An exposed phenylalanine on a helix of the GTPase Era, from Alphaproteobacteria, lay at the heart of the site covered by a 73-residue helical minibinder. Every structure and binding outcome described here was computed, and none was measured.

Target sequence: MTVSEPTRCAFVAVLGAPNAGKSTLVNAFVGTKVSIVSPKVQTTRTRVRGVAMSGNAQIVFIDTPGIFRTAKRRLERAMVAAAWGGAADADRLMLTIDAARGIDDDTRVIIDTLKSASSTGVILVLNKIDLVERSKLLALTESLFNEGIFERVFMISAKSGDGIDDLLACLVESAPEGPWMFPEDEVSDVPQRLLAAELTREKVFLNLHEELPYSITVETERWDERPDGSVRIDQTIYVMRDSQRMIVLGKGGSKIRSIGASARKELESLLERRIHLFLHVTVREQWAEDPSRYNAWGLDYNV

Starting binder: GSEEIAKELTKETYEQLKNGVDEEGAIRAIERFEELIEKFTREGNPFLVEVSSYQLGLFELRLFIIRFKKRRQ

Structure prediction before any mutation:
Amino acid sequence: MTVSEPTRCAFVAVLGAPNAGKSTLVNAFVGTKVSIVSPKVQTTRTRVRGVAMSGNAQIVFIDTPGIFRTAKRRLERAMVAAAWGGAADADRLMLTIDAARGIDDDTRVIIDTLKSASSTGVILVLNKIDLVERSKLLALTESLFNEGIFERVFMISAKSGDGIDDLLACLVESAPEGPWMFPEDEVSDVPQRLLAAELTREKVFLNLHEELPYSITVETERWDERPDGSVRIDQTIYVMRDSQRMIVLGKGGSKIRSIGASARKELESLLERRIHLFLHVTVREQWAEDPSRYNAWGLDYNV
Amino acid sequence: GSEEIAKELTKETYEQLKNGVDEEGAIRAIERFEELIEKFTREGNPFLVEVSSYQLGLFELRLFIIRFKKRRQ
């Protein structure tokens, strides 16, 4: 009889100012894999940046997009609370700082938010250390640790790879027991369901950019693999009003058929499989406040 | 106004995507829209933040596809 080790999965929130090097850091963990493309909808609360595999552990790096887009009113208390809801559900918090920039205004906001939420055990990552004198790194580290929220510091150069293995080992060590979020054959840099949804959204844009330039989202509702190797995909295009629904359909369904044909064709090319794509258009005024959409990523979302 | 800016941004994005965008072009567009999102956020313009975020996602998709095809080779 063979006893295999149980799987482990950790969700790590990657925090930091826009130019802190978050994408470069995540790419270093996943090797040659690229960052996951996330839908940039105002209402999306959680985005997967990438997935790293180490032995029996899967580390899912998530992004809380609202933190780094400081819209004065919309990104202040309400969007910060929503973003911290996702971060509060993460197993680990990781704050990435460009060591050459130090504590800029965006970084200060993140630190203050973490302190007001009584966060502890935050992992501090000083990135781009190859550009900074050692004495300044030590002073910056001391200043940051005095903030009282950090448990560990890792000094890295994502360009050279220095420190990356130690940081990943730390994340793996603390990963809780649980099933992998992404099966091994789906550990690509983009979940196929999200890729399909984004392709359809692009085709809506290309066909209807004058009529609906920025008001729709697409969700993949069903992904069924058939025995012959083809895939059935059902998607919903969400619009705000019935007049927009009629625009997406077009006369006699001509627009939605054109959109579906071009999305299917590119999907077949990308996935190298036959695709059966079915589109539905639905009016939903507040789709972004529907938590069930975020649970399709396998993440619990509470605000 | 804001609607004129949104129309101009949308037309620019449409022309870039219609004509095809290479990796460098996608990276430049992503950086530009990230900067625009910061700007419109500071200005308190949620409409243009939404418009810019919508455009950003289109170029993120293109960058992913370009890199995915390179990796597959």

That residue, target Phe205, was surrounded by Thr10, Thr13, Tyr14 and Leu17 of binder helix 1 and by Tyr54 and Leu58 of helix 3. Each variant was made from and compared with the baseline, the best design so far. All swaps were in the binder.

### Variant 1: positions 14 and 54

Swapping Tyr14 to Asn and Tyr54 to Ala was expected to hurt greatly. Asn14 kept target Phe205 and His209 but lost Leu206. Tyr54 had lain against target Arg201, Phe205, Pro213, Tyr214 and Ile216, whereas alanine retained only the Tyr214 contact and a backbone hydrogen bond to Arg201. The binder shifted, probably for want of aromatic packing, though the two swaps could not be weighed separately.

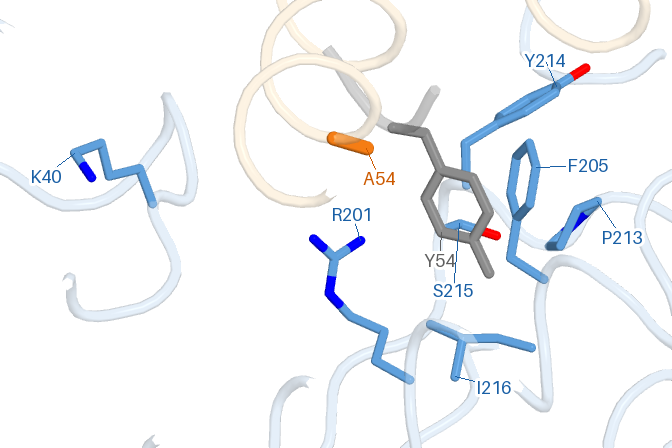
Tyr54 to Ala near target Arg201, Phe205 and Tyr214, with the old side chain gray, the new one orange and target residues blue. The close-ups each come from a single predicted structure, whose polar contacts are dashed; the discussion ignores those that don't recur across predictions.

### Variant 2: positions 67 and 68

Arg67 to Phe with Phe68 to Pro was predicted to hurt severely. Arg67 had no lasting partner, while Phe68 had rested on target Leu270. The variant could not be placed reliably on the target, plausibly because proline disrupted helix 3.

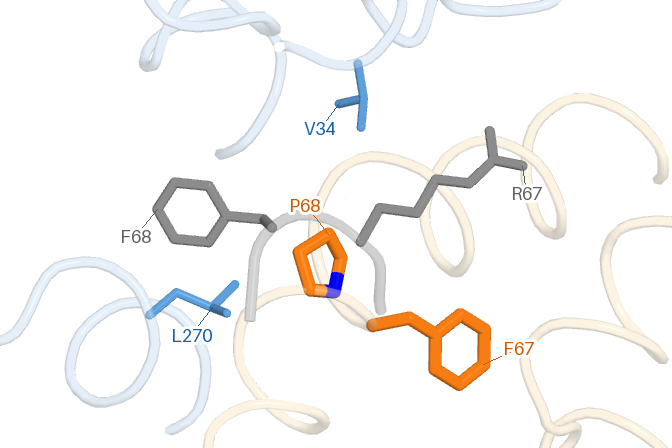
Arg67 to Phe and Phe68 to Pro, overlaid on the baseline pose near target Val34 and Leu270.

### Variant 3: position 54

On its own, Tyr54 to Ile was expected to hurt badly. Of five target partners only Tyr214 remained, the hydrogen bond to Arg201 disappeared, and the binder moved. A shorter, branched hydrophobic side chain apparently could not replace the broad phenol ring.

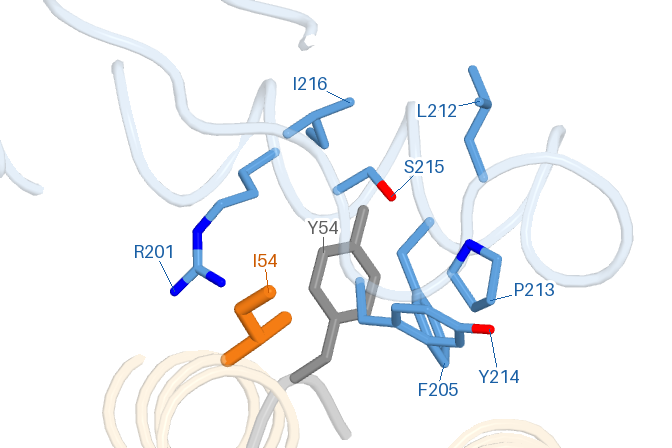
Tyr54 to Ile among target Arg201, Phe205, Pro213, Tyr214 and Ile216.

### Variant 4: position 53

The prediction for Ser53 to Phe was that it would hurt greatly. The helix 3 serine had made no persistent contact. Phenylalanine reached target Arg47, but the pose changed and binder Tyr54 lost target Pro213, suggesting that the added bulk unseated its neighbor.

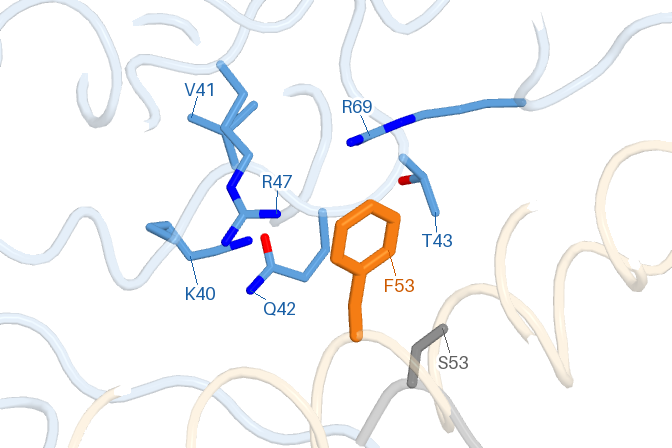
Ser53 to Phe near target Lys40, Gln42 and Arg47.

### Variant 5: position 72

Arg72 to Glu was expected neither to help nor to hurt, and was not kept. Reversing the charge at the end of helix 3 removed a salt bridge to target Glu272 and shifted the pose, so that bridge appeared dispensable.

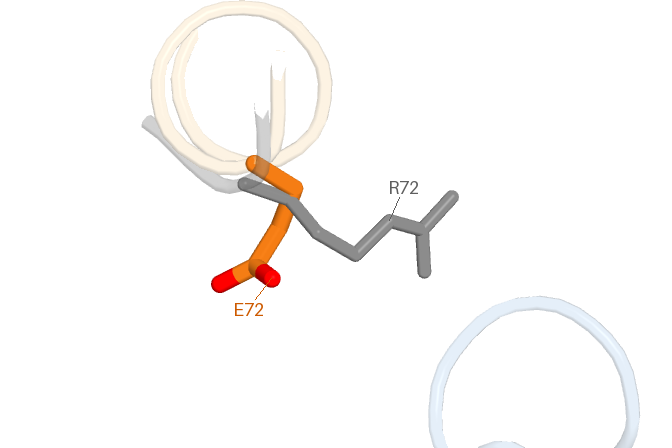
Arg72 to Glu, with the old binder overlaid on the new pose.

### Variant 6: positions 14 and 50

Together, Tyr14 to Trp and Glu50 to Tyr were expected to help, and both entered the baseline. Trp14 preserved the packing against target Phe205, Leu206 and His209, adding hydrogen bonds to His209 and the Leu206 backbone. On helix 3, Glu50 had only grazed target Tyr214, whereas Tyr50 lay against Tyr214 and Trp297 and hydrogen-bonded to the Tyr214 backbone.

The binder also shifted, and helix 2 gained contacts with target Ser23, Thr24 and Lys128. Both new rings combined a broad face with a polar group, which probably suited these surfaces, but neither could be credited alone.

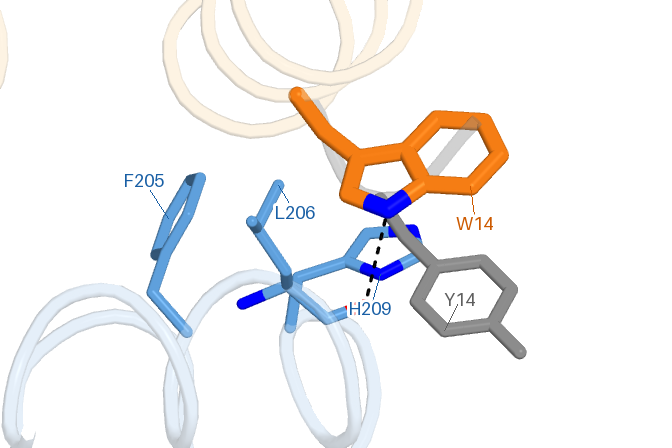
Tyr14 to Trp beside target Phe205, Leu206 and His209.

### Variant 7: positions 35 and 68

Pairing Glu35 to Thr with Phe68 to Ile was predicted to hurt. Glu35, on helix 2, had leaned on target Pro18 and Asn19, but threonine scarcely reached Pro18. Ile68 likewise kept little of the contact with target Leu270. Either shortened side chain could have been responsible.

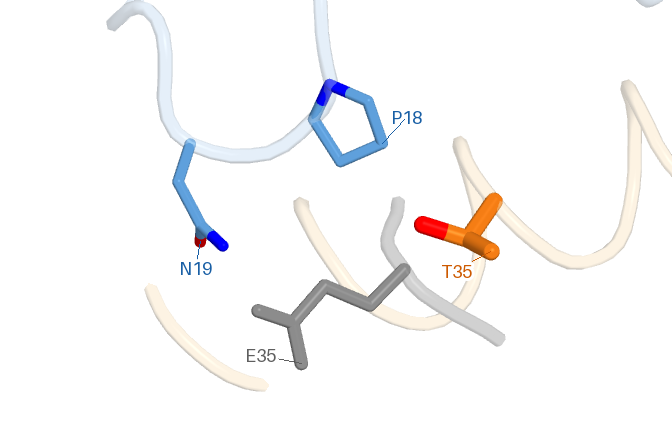
Glu35 to Thr beside target Pro18 and Asn19.

### Variant 8: positions 31 and 60

Little change was expected from Glu31 to Asp with Glu60 to Leu, and the baseline stood. Asp31, on helix 2, preserved the salt bridge to target Lys128 and added contact with Asn19. Position 60, on helix 3, merely brushed the target before and after. A conserved charge and a marginal position were consistent with this tolerance.

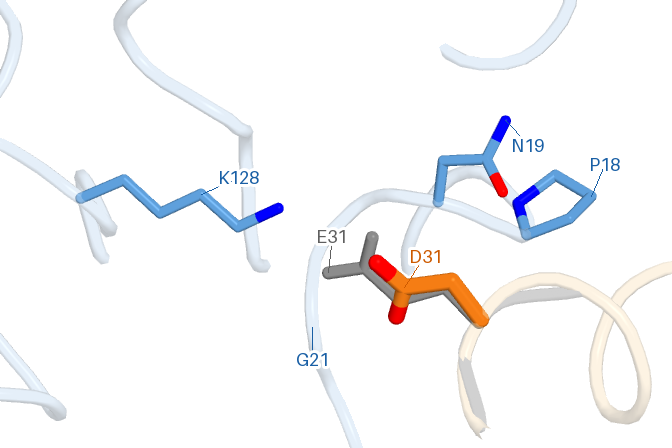
Glu31 to Asp near target Asn19 and Lys128.

### Variant 9: position 58

Leu58 to Phe was expected to help and was carried forward. Both side chains contacted target Arg201, Glu202 and Phe205, so new partners did not explain the gain. The flat ring may have fitted more closely against Phe205 and the carbon stems of the two charged residues.

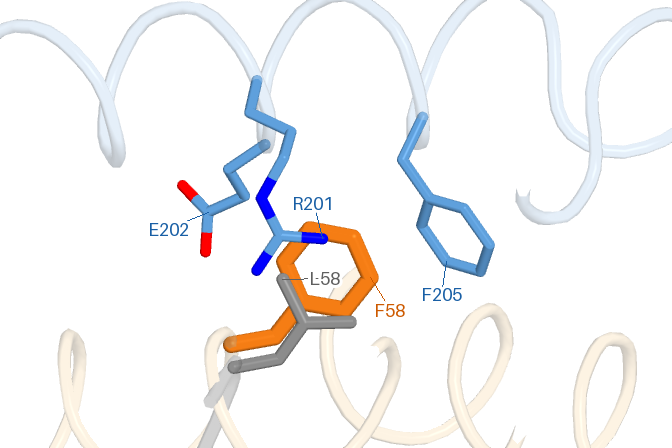
Leu58 to Phe against target Arg201, Glu202 and Phe205.

### Variant 10: positions 41 and 58

Combining Thr41 to Asn with Phe58 to Trp was predicted to hurt severely. Position 41, on helix 2, lost a faint contact with target Leu75. Trp58 kept the same three partners, but the binder moved, and its Tyr54 left target Arg201 while gaining Phe205. Tryptophan may have been too large, although its effect was not isolated.

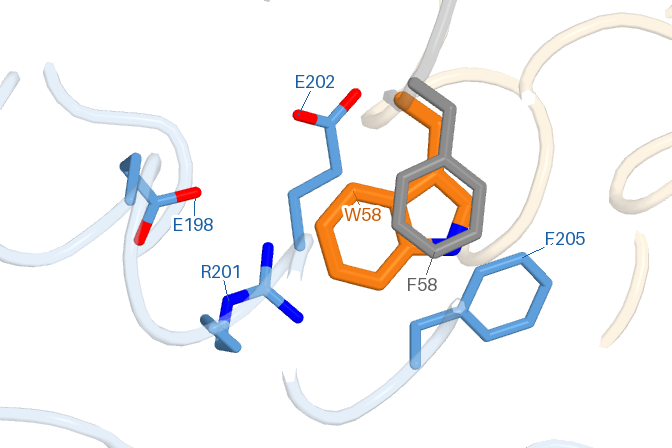
Phe58 to Trp near target Glu198, Arg201, Glu202 and Phe205.

### Variant 11: position 65

Swapping Ile65 to Tyr was expected to hurt. This helix 3 isoleucine had spanned target Leu195 and Leu270. Tyrosine kept Leu270 but exchanged Leu195 for Glu266, suggesting that a compact aliphatic side chain better matched the two leucines.

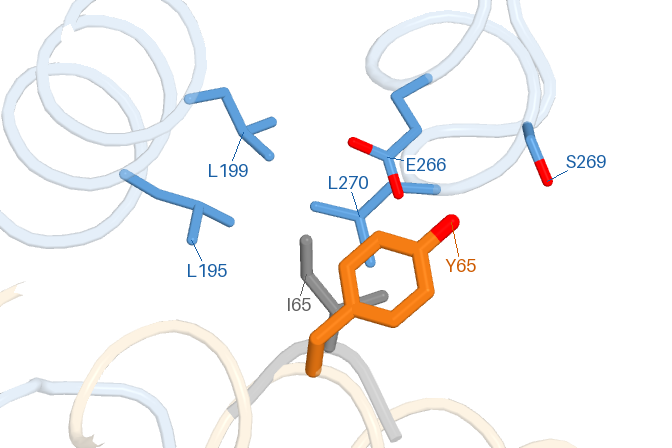
Ile65 to Tyr among target Leu195, Glu266 and Leu270.

### Variant 12: position 24

Glu24 to Gln made no appreciable predicted difference and was not adopted. The neutral amide gave up a salt bridge from helix 2 to target Lys159, which seemingly had contributed little.

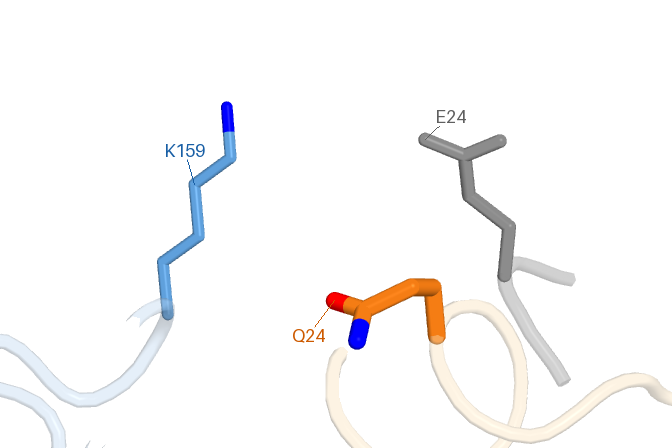
Glu24 to Gln beside target Lys159.

### Variant 13: position 60

With Glu60 to Asn, expected binding stayed about level, and the baseline was retained. Glutamate had no consistent partner in this baseline, and asparagine only skimmed target Ser23, Asn27, Ser35 and Val37, probably too lightly to matter.

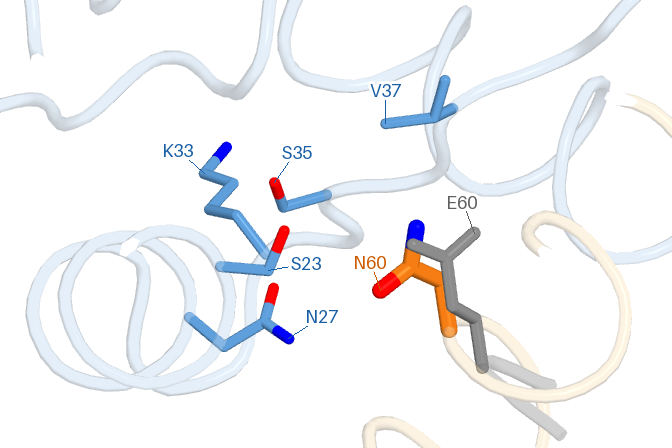
Glu60 to Asn near target Ser23, Asn27, Ser35 and Val37.

### Variant 14: positions 42 and 62

Arg42 to Trp alongside Arg62 to Lys was expected to hurt greatly. Arg42, on helix 2, had lacked a stable contact, whereas Arg62, on helix 3, had formed salt bridges to target Glu202 and Glu266 despite nearby Lys203. No dependable pose emerged. Lysine may have failed to span both acids as arginine's forked tip had, but the tryptophan could also have been responsible.

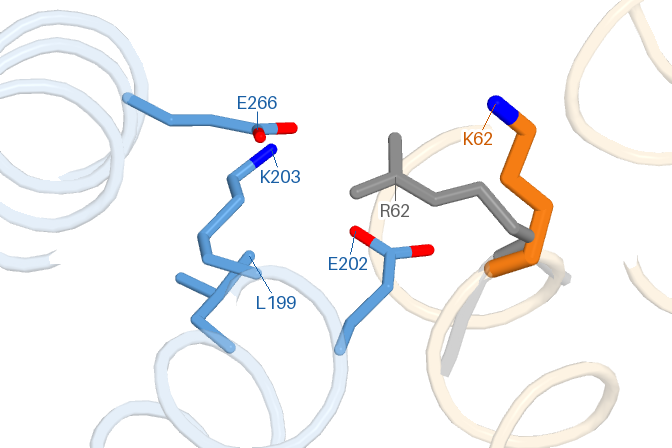
Arg62 to Lys, overlaid on the baseline pose near target Glu202, Lys203 and Glu266.

### Variant 15: positions 38 and 46

Glu38 to Leu plus Pro46 to Ile was predicted to hurt. Position 38, on helix 2, moved from target Pro18 to Asp106. On helix 3, Ile46 met target Leu75 and Val80, where proline had made no regular contact. The shifted binder lost contacts with target Ser23 and Asn19, which may have outweighed the new packing.

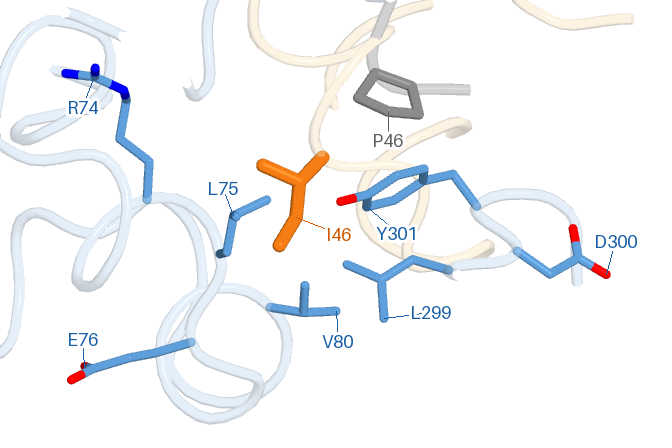
Pro46 to Ile near target Leu75 and Val80.

### The resulting design

The best design overall was variant 9, carrying Tyr14 to Trp, Glu50 to Tyr and Leu58 to Phe. It was predicted to bind better than the start, with a confidently modelled interface.

Final binder: GSEEIAKELTKETWEQLKNGVDEEGAIRAIERFEELIEKFTREGNPFLVYVSSYQLGFFELRLFIIRFKKRRQ

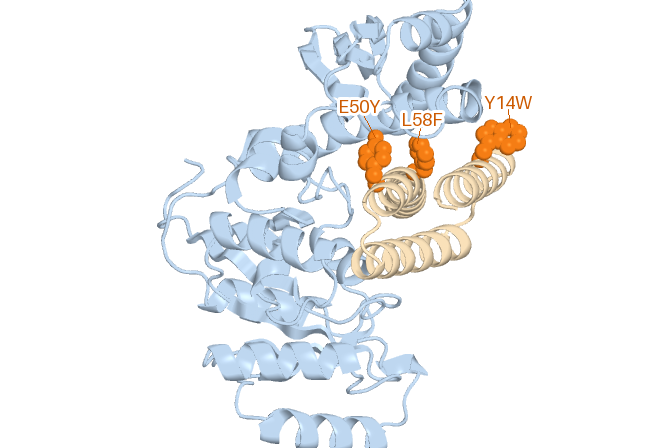
The final complex, with the target pale blue, the binder pale orange and the changed side chains as orange spheres.

The predictions favored aromatic binder residues around target Phe205 and Tyr214: tyrosine at 54, phenylalanine at 58 and, as a jointly tested pair, hydrogen-bonding tryptophan at 14 and tyrosine at 50. They also favored compact Ile65 between target Leu195 and Leu270. Less certainly, since the evidence came from double swaps, they supported keeping binder Arg62 between two target glutamates, Phe68 against target Leu270, and the helix 2 glutamates near target Pro18 and Asn19.

Binder positions 24, 31, 60 and 72 tolerated the swaps tried. The predictions argued against removing the ring at 54 or adding one at 53 or 65 and, more tentatively, against tryptophan at 58 or proline at 68.